Q: What stands out at this site on the target, a polyketide synthase dehydratase domain-containing protein from Gammaproteobacteria?

A: A histidine at the end of a helix, reached by both chains of the starting antibody Fv. All structures and binding effects here are computed predictions rather than laboratory measurements.

Q: The target sequence is: MRFSIPPDHPSLPGHFPGRPVVPGVVVLEHVVAAIEALHGALPPLRLPQVKFVQPLLPGQEAEIVLDAQPAARRWRFRVLRGDVLVANGEVVAREVAA

The starting Fv is: VH: QVQLTESGPGLVAPSQSLSITCTVSGFLRNSRVLHWVRQPPGKGLEWLVVIAGFGPFSYNSALKSRLSISKDNSKSQVFLKMNSLQTDDTAMYYCARLYPLDYWGQGTTLTVSS VL: DIELTQSPATLSVTPGDSVSLSCRASQSVSSFLHWYQQKSHESPRLLIKYASELQSGIPSRFSGSGSGTDFTLSINSVETEDFGMYFCQQNSQLPLTFGGGTKLEIK

Structure prediction before any mutation:
Amino acid sequence: MRFSIPPDHPSLPGHFPGRPVVPGVVVLEHVVAAIEALHGALPPLRLPQVKFVQPLLPGQEAEIVLDAQPAARRWRFRVLRGDVLVANGEVVAREVAA
Amino acid sequence: QVQLTESGPGLVAPSQSLSITCTVSGFLRNSRVLHWVRQPPGKGLEWLVVIAGFGPFSYNSALKSRLSISKDNSKSQVFLKMNSLQTDDTAMYYCARLYPLDYWGQGTTLTVSS
Amino acid sequence: DIELTQSPATLSVTPGDSVSLSCRASQSVSSFLHWYQQKSHESPRLLIKYASELQSGIPSRFSGSGSGTDFTLSINSVETEDFGMYFCQQNSQLPLTFGGGTKLEIK
Repeated sequence: MRFSIPPDHPSLPGHFPGRPVVPGVVVLEHVVAAIEALHGALPPLRLPQVKFVQPLLPGQEAEIVLDAQPAARRWRFRVLRGDVLVANGEVVAREVAA
Repeated sequence: QVQLTESGPGLVAPSQSLSITCTVSGFLRNSRVLHWVRQPPGKGLEWLVVIAGFGPFSYNSALKSRLSISKDNSKSQVFLKMNSLQTDDTAMYYCARLYPLDYWGQGTTLTVSS
Repeated sequence: DIELTQSPATLSVTPGDSVSLSCRASQSVSSFLHWYQQKSHESPRLLIKYASELQSGIPSRFSGSGSGTDFTLSINSVETEDFGMYFCQQNSQLPLTFGGGTKLEIK
């Protein structure tokens, strides 16, 4: 799945005047949205492991690659800008008590 | 009540482009996953594209070079654009919110004919 | 891409008969397989989600079973309103795909 953050995105003010950078939380919101696009509504999620390796700038297209283990309620993810790794990690859905 | 309403040009000549609009109303306007699905007359369903509420999208790989999707959150609208239309693009076009919310629009018919 | 193959293409039955519709995936979709009904000139309607969960508002004569690659939709004692098209759909991976459909028609 692909996304880009427009230069006028509300998260960018204060994220480095003169050098806007997409905040890590915005990248992770897009990862979660990509999982929801594939699997629909999910129970509350945890991100036990997240690593930000390279920045993502406004206007740059990023790709979210998922390695899903839905029976285990786990998704490994990578966020790529071309061949450059922007972020990687793991998302885990909590067990929902009935 | 959530309502999905498709609107589009109806009839388009081959090689032209179209834009179809999905308008979302009701209690979940600012959420979530929206899909486009088409159905040629008398045939099955073909998934086209998904857009998630924060912006991620994915296209059917067979159609990816001809499709683009965008949205206007202020108007609760999602736009599907398709280029280089051919007669086999003639179909009913639906926008839908799939599981766990099973909401489909009524569809809008596109006819591609000279 | 994951192909979903539905069989039979057409099923002709008398109201009151019980029937089963098959959906086979080209690779495992685990339980990420859903069943839709579509009547003439109507939008699709979800019947069964996640292979076996009955959607709210759907009559209990509908049931689903299967996991992995082989799935079945069963209708116990077909009623007149059940005639139409039935589609399976997977969301194990993108692109999402639908089966070609089974037409349930009156004999």

With each chain numbered sequentially, where do they meet?

A: That histidine is target His39. Heavy CDR-H2 lies against the target's opening strand and the helix around His30, while the light loops reach target Met1, Leu38, His39 and Pro70.

Q: Does mutating heavy phenylalanine 57 to tyrosine and heavy tyrosine 99 to alanine favour binding or disfavour it?

A: It strongly favours predicted binding, giving the best design so far. In CDR-H2, heavy Tyr57 keeps the backbone hydrogen bond with target Arg2, adds packing there and hydrogen-bonds to target Glu61. In CDR-H3, heavy Ala99 only grazes target His39 and Gly40, where the tyrosine packs. Removing that ring may relieve crowding, but either mutation could be responsible.

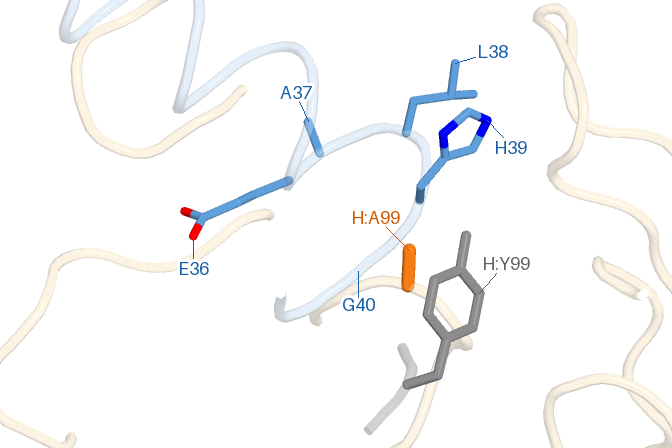
Heavy tyrosine 99 to alanine beside target Glu36 to Gly40, with the old side chain gray, the new one orange and target residues blue. These views use one predicted model apiece and draw its polar contacts as dashes; the text follows the consensus of the predictions, so the two can differ.

Q: Say whether heavy tyrosine 57 to phenylalanine, with light leucine 96 to isoleucine, hurts or helps.

A: Neither, by prediction, so they are not kept. Heavy Phe57 loses the bond to target Glu61 but retains both contacts with target Arg2. Light Ile96, in CDR-L3, gives up a faint touch on target Leu38. The tyrosine hydroxyl seems dispensable, which points tentatively to heavy Ala99 for the earlier gain.

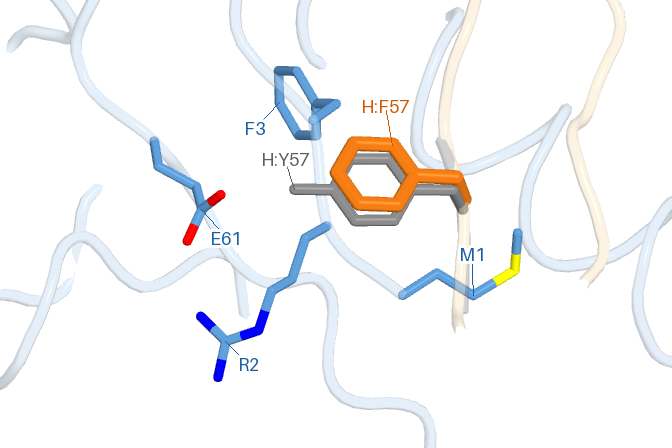
Heavy tyrosine 57 to phenylalanine near target Arg2 and Glu61.

Q: Does heavy histidine 35 to phenylalanine, with light leucine 96 to isoleucine, hurt binding?

A: No, predicted binding is essentially unchanged, and neither is adopted. Either ring at heavy 35, in CDR-H1, only brushes target Ala37, and light Ile96 again has no steady contact. Both positions appear peripheral.

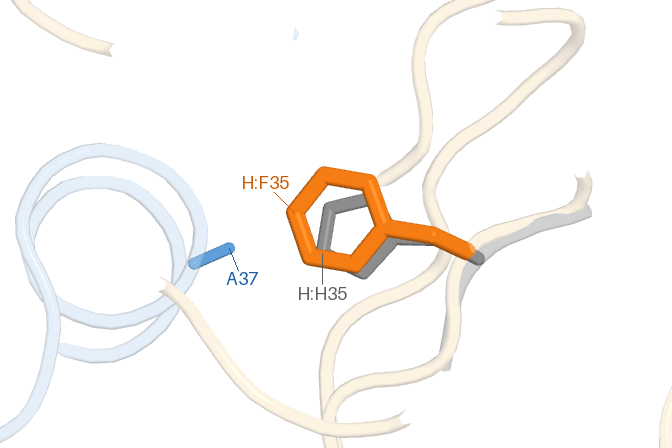
Heavy histidine 35 to phenylalanine near target Ala37.

Q: Should the combination of heavy histidine 35 to isoleucine, heavy phenylalanine 54 to isoleucine and light leucine 94 to alanine be avoided?

A: Yes, predicted binding drops sharply. Light Ala94, in CDR-L3, is too short to pack on target Met1 and Leu38 as leucine does, a plausible cause. Heavy Ile35 loses its slight contact. Heavy Ile54, in CDR-H2, still packs on target Glu29 and His30, adding Ala33 and a backbone bond to His30. No mutation is isolated.

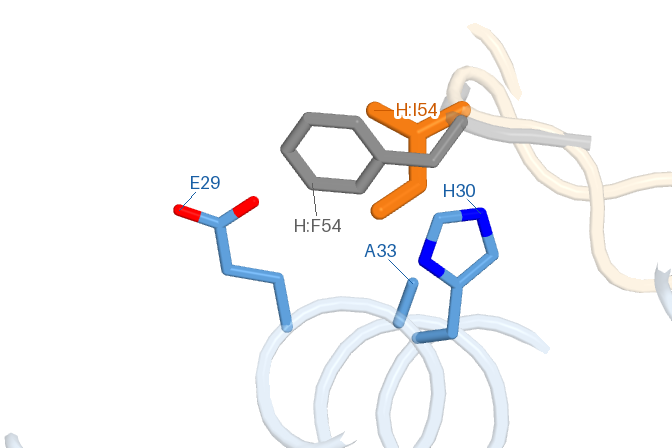
Heavy phenylalanine 54 to isoleucine against target Glu29, His30 and Ala33.

Q: Could heavy proline 56 to leucine, light serine 30 to asparagine and light serine 92 to aspartate cost the binder some grip?

A: No, the modelled grip tightens, making this the best design so far. In CDR-H2, heavy Pro56 packs on target Met1 and His30; leucine also reaches Phe3, Ala33 and Ala34, apparently filling a hydrophobic patch between strand and helix. Light Asn30, in CDR-L1, gains packing on target Pro70, and light Asp92, in CDR-L3, keeps a backbone bond to target His39. The credit may be shared.

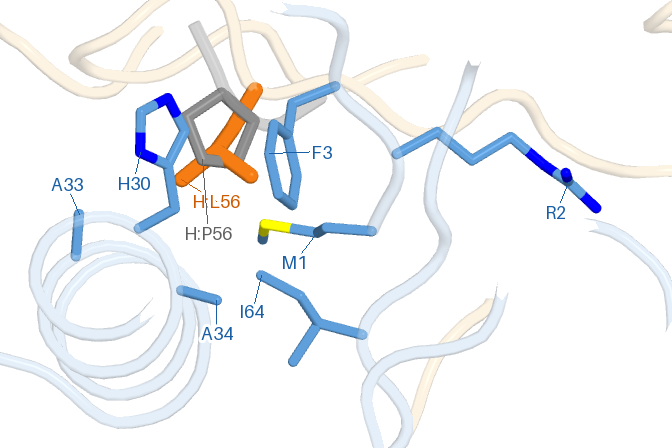
Heavy proline 56 to leucine among target Met1, Phe3, His30, Ala33 and Ala34.

Q: Does heavy leucine 56 to serine, with light tyrosine 50 to tryptophan, undermine the best design so far?

A: Yes, the prediction is worse. Small, polar heavy Ser56 only skims the patch that leucine fills. Light Trp50, in CDR-L2, loses the tyrosine's hydrogen bond to the backbone of target His39. Either loss could matter.

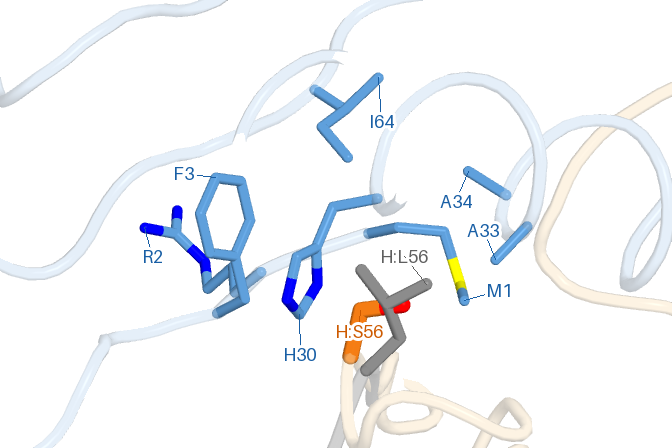
Heavy leucine 56 to serine near target Met1, Phe3 and His30.

Q: Do heavy leucine 56 to valine, light phenylalanine 32 to glutamine and light tyrosine 50 to phenylalanine favour binding or disfavour it?

A: They disfavour it in the model. The shorter heavy Val56 misses target Phe3 and Ala33. Light Gln32, in CDR-L1, trades packing on target His39 for a hydrogen bond. Light Phe50 lacks the hydroxyl to bond with that histidine's backbone, and light Asn91 and Asp92 lose their backbone bonds to it too.

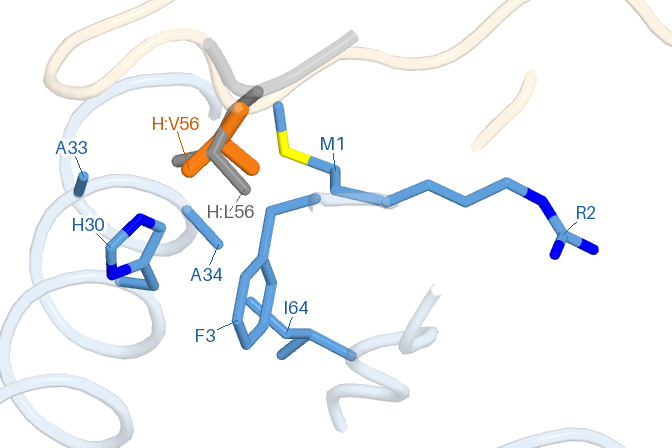
Heavy leucine 56 to valine near target Met1, His30 and Ala34.

Q: Say whether light phenylalanine 32 to aspartate, with light aspartate 92 to serine, hurts or helps.

A: It hurts predicted binding. Light Asp32 loses the ring's packing on target His39 and Pro70, and light Ser92 loses the backbone bond to His39. A small, charged group is probably a poor substitute for a flat face against those two rings.

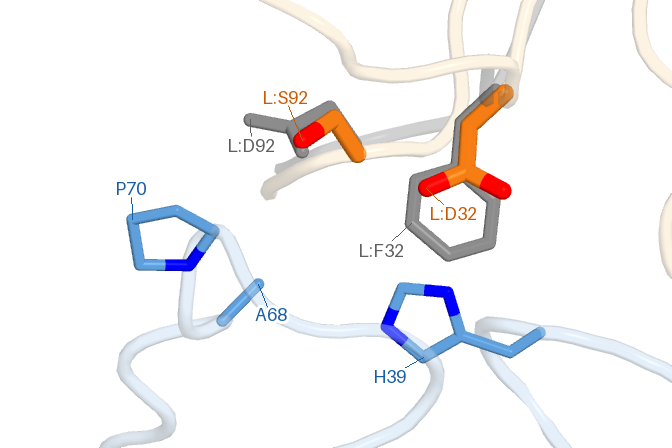
Light phenylalanine 32 to aspartate and aspartate 92 to serine near target His39, Ala68 and Pro70.

Q: Does heavy arginine 32 to tyrosine, with heavy valine 33 to alanine, hurt binding?

A: No, the computed result is about level, and neither is kept. In CDR-H1, neither residue at heavy 32 holds a steady contact, while heavy Ala33 packs on target Ala37 as valine does. A methyl group seems sufficient there.

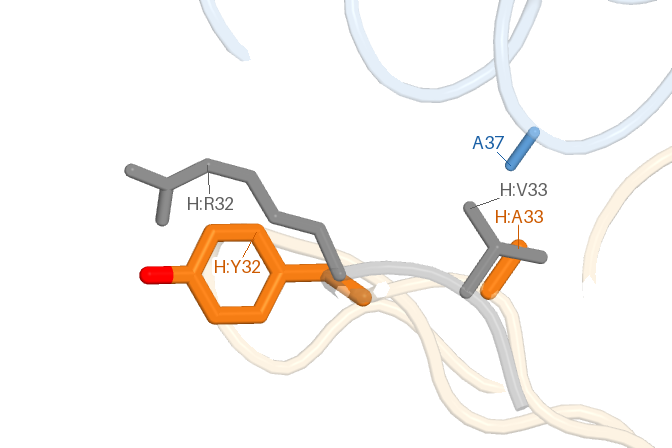
Heavy arginine 32 to tyrosine and valine 33 to alanine near target Ala37.

Q: Should the set of heavy tyrosine 57 to leucine, heavy serine 58 to valine and light leucine 94 to tyrosine be avoided?

A: Yes, binding is expected to drop. Heavy Leu57 loses the contacts with target Arg2 and Glu61, and neighbouring heavy Leu56 slips off target Phe3 and His30, suggesting that CDR-H2 shifts. Heavy Val58 still packs on target Met1, and light Tyr94 on Met1 and Leu38, though their bulk could contribute.

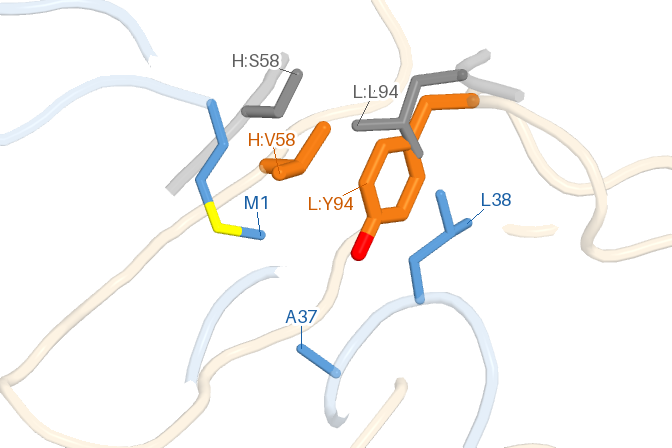
Light leucine 94 to tyrosine and heavy serine 58 to valine near target Met1 and Leu38.

Q: Could heavy phenylalanine 54 to tyrosine, with heavy leucine 56 to methionine, cost some grip?

A: Yes, the predicted grip loosens. Heavy Tyr54 adds packing on target Glu29 but loses the backbone bond to target His30, and heavy Ser58 leaves target Met1. Heavy Met56 reaches the same residues as leucine, so the contacts explain this only partly.

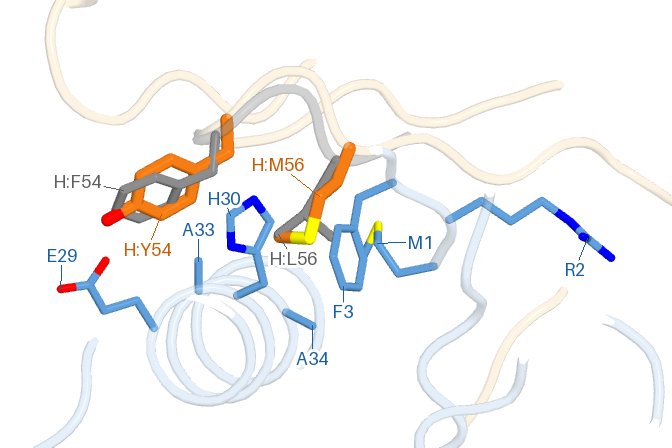
Heavy phenylalanine 54 to tyrosine and leucine 56 to methionine near target Met1, Phe3, Glu29 and His30.

Q: Does heavy phenylalanine 54 to tyrosine, with light phenylalanine 32 to valine, undermine the best design so far?

A: Yes, severely, according to the prediction. Heavy Tyr54 keeps the bond to target His30 this time, and light Val32 still packs on target His39 and Pro70. However, light Asn91 and Asp92 lose their backbone bonds to His39, and light Asn30 moves from target Pro70 to Ala68. The phenylalanine at light 32 may help position that network, though heavy Tyr54 remains suspect.

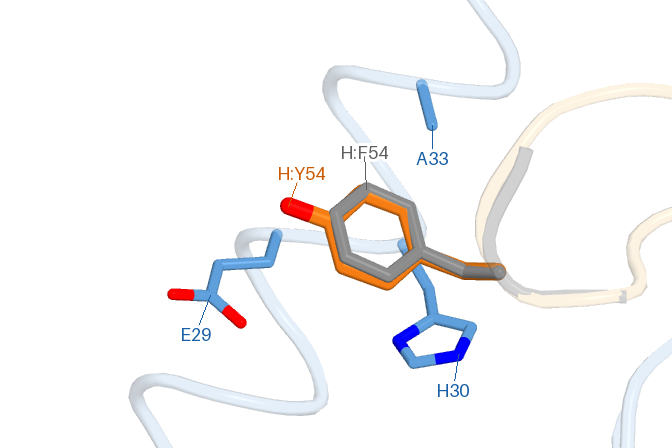
Heavy phenylalanine 54 to tyrosine against target Glu29, His30 and Ala33.

Q: Do heavy valine 33 to alanine, heavy serine 58 to alanine and light aspartate 92 to serine favour binding or disfavour it?

A: Neither, the model suggests, so none is carried forward. Heavy Ala33 and Ala58 keep their packing on target Ala37 and Met1, respectively. Light Ser92 retains the backbone bond to target His39, which evidently needs no aspartate. That makes light Asp32 the likelier cause of the earlier drop with Ser92.

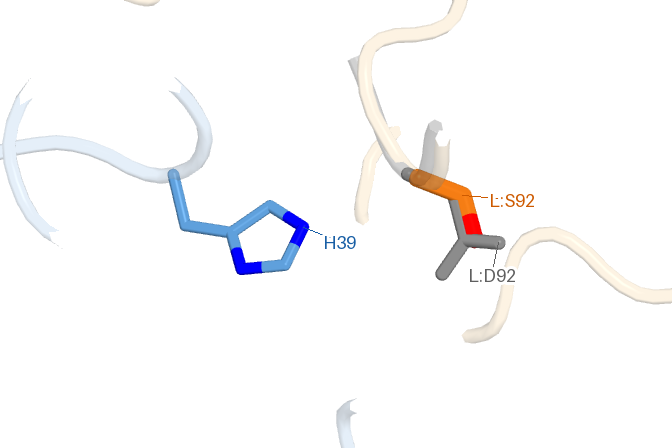
Light aspartate 92 to serine beside target His39.

Q: Say whether heavy phenylalanine 54 to leucine, with light leucine 94 to glutamate, hurts or helps.

A: It helps predicted binding, and this becomes the best design so far. Heavy Leu54 keeps the contacts with target His30 and Ala33 and adds Glu29. Light Glu94 still packs on target Met1 and Leu38, presumably through its methylene groups, while gaining a hydrogen bond to the backbone of Met1. Either mutation may drive the gain.

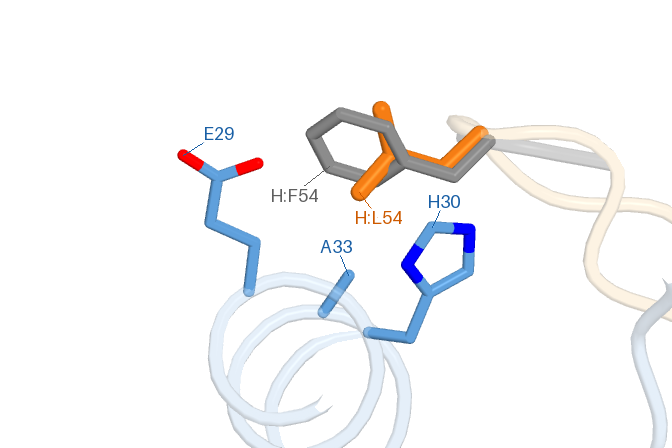
Heavy phenylalanine 54 to leucine against target Glu29, His30 and Ala33.

Q: Does heavy tyrosine 57 to asparagine, with light phenylalanine 32 to tyrosine, hurt binding?

A: No, modelled binding is much the same, and neither is retained. Heavy Asn57 loses the packing on target Arg2 and the bond to target Glu61, but keeps the backbone pairing with Arg2, perhaps the contact that counts. Light Tyr32 preserves the aromatic packing on target His39, Ala68 and Pro70.

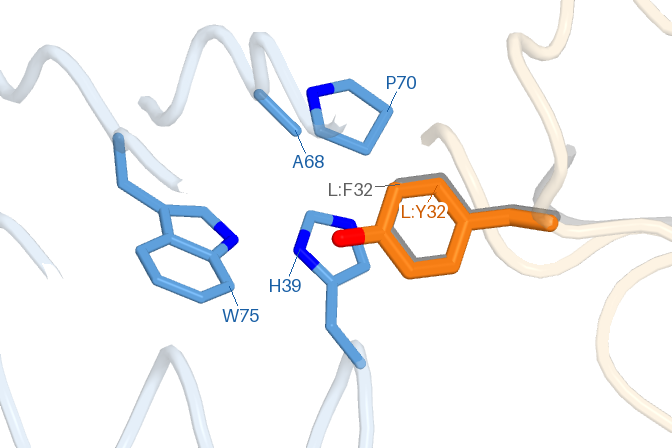
Light phenylalanine 32 to tyrosine beside target His39, Ala68 and Pro70.

Q: Should heavy valine 33 to tryptophan, with light asparagine 30 to valine, be avoided?

A: Yes, predicted binding falls steeply. Heavy Trp33 packs on target Glu36 as well as Ala37, but may crowd a spot where alanine suffices; light Glu94 also comes off target Leu38. Light Val30 still packs on target Pro70 but cannot make the hydrogen bond that asparagine now forms with the backbone of target Ala68.

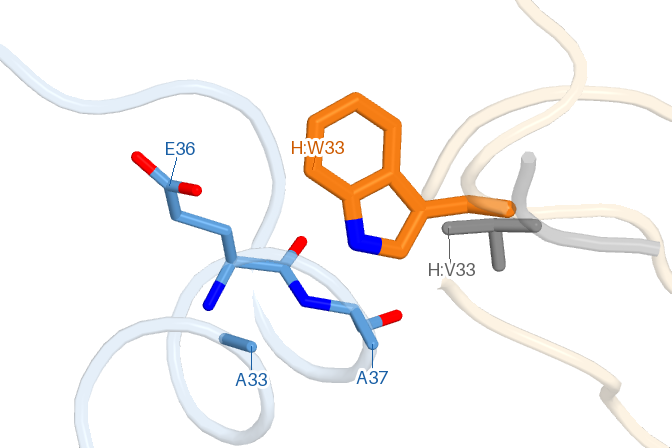
Heavy valine 33 to tryptophan near target Ala33, Glu36 and Ala37.

Q: Could light asparagine 91 to glutamate, with light aspartate 92 to serine, cost some grip?

A: Yes, the predicted loss is large, and no reliable bound arrangement emerges, so the new contacts are unknown. In CDR-L3, light Asn91 hydrogen-bonds to the backbone of target Leu38, probably donating to its carbonyl, which a charged glutamate cannot do. Since light Ser92 is tolerated in an earlier design, Glu91 is the likelier cause.

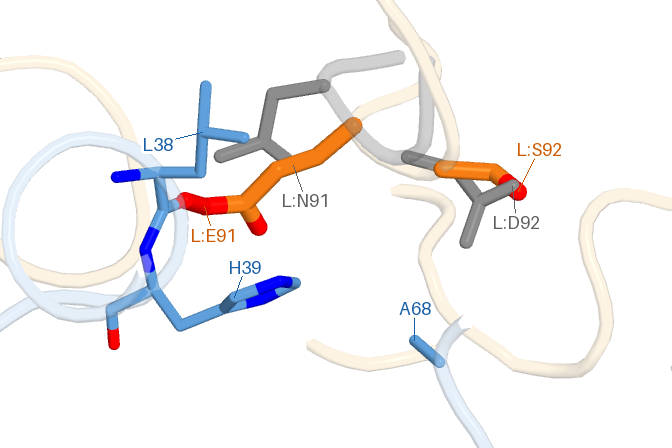
Light asparagine 91 to glutamate and aspartate 92 to serine near target Leu38 and His39.

Q: Does heavy leucine 54 to aspartate, with light glutamate 94 to arginine, undermine the best design so far?

A: Yes, the prediction is far worse. Heavy Asp54 abandons the helix and bonds to target His9 instead, possibly repelled by target Glu29. Light Arg94 loses the bond to target Met1 and only grazes Met1 and Leu38. Both mutations give up packing, so the blame cannot be divided.

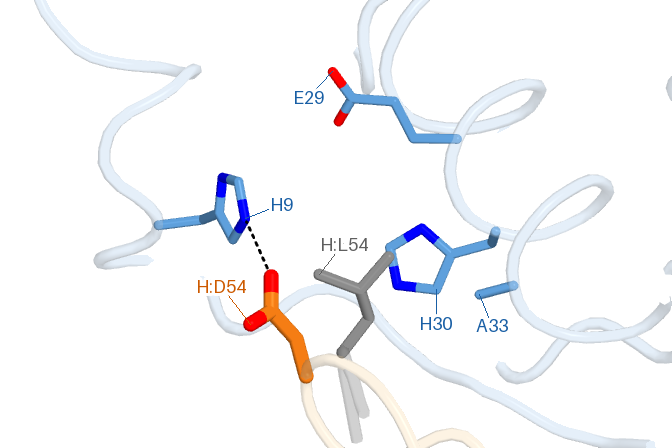
Heavy leucine 54 to aspartate near target His9, Glu29, His30 and Ala33.

Q: Which design is best overall?

A: The one with heavy Leu54, Leu56, Tyr57 and Ala99 and light Asn30, Asp92 and Glu94. It is predicted to bind far better than the start, with a confidently modelled interface.

Its sequence is: VH: QVQLTESGPGLVAPSQSLSITCTVSGFLRNSRVLHWVRQPPGKGLEWLVVIAGLGLYSYNSALKSRLSISKDNSKSQVFLKMNSLQTDDTAMYYCARLAPLDYWGQGTTLTVSS VL: DIELTQSPATLSVTPGDSVSLSCRASQSVNSFLHWYQQKSHESPRLLIKYASELQSGIPSRFSGSGSGTDFTLSINSVETEDFGMYFCQQNDQEPLTFGGGTKLEIK

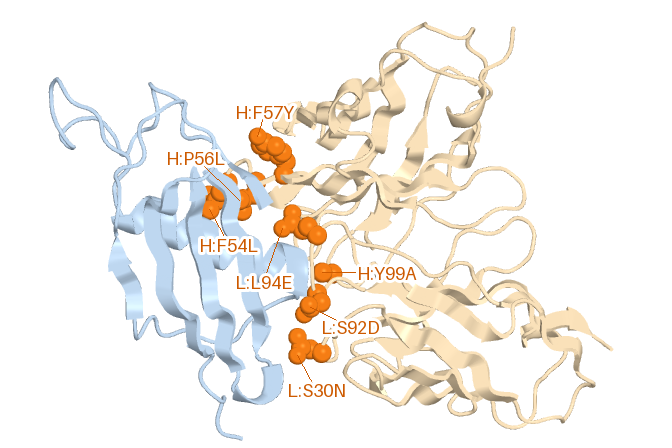
The final complex, with the target pale blue, the binder pale orange and side chains that differ from the start as orange spheres.

Q: What does this target want from a binder?

A: The predictions favour leucines at heavy 54 and 56, covering the helix around target His30 and the patch beside target Phe3, with heavy 57 paired to the backbone of target Arg2. Around target Leu38 and His39, they favour an aromatic ring at light 32, hydrogen bonds from light Tyr50, Asn91 and the backbone of light 92, and small residues at heavy 33 and 99. Light Glu94 and Asn30 combine packing with bonds to the target backbone.

With the caution that these mutations come in groups, the predictions argue against bulk at heavy 33, tyrosine or aspartate at heavy 54, shorter side chains at heavy 56, losing the ring at light 32, glutamate at light 91, and alanine or arginine at light 94.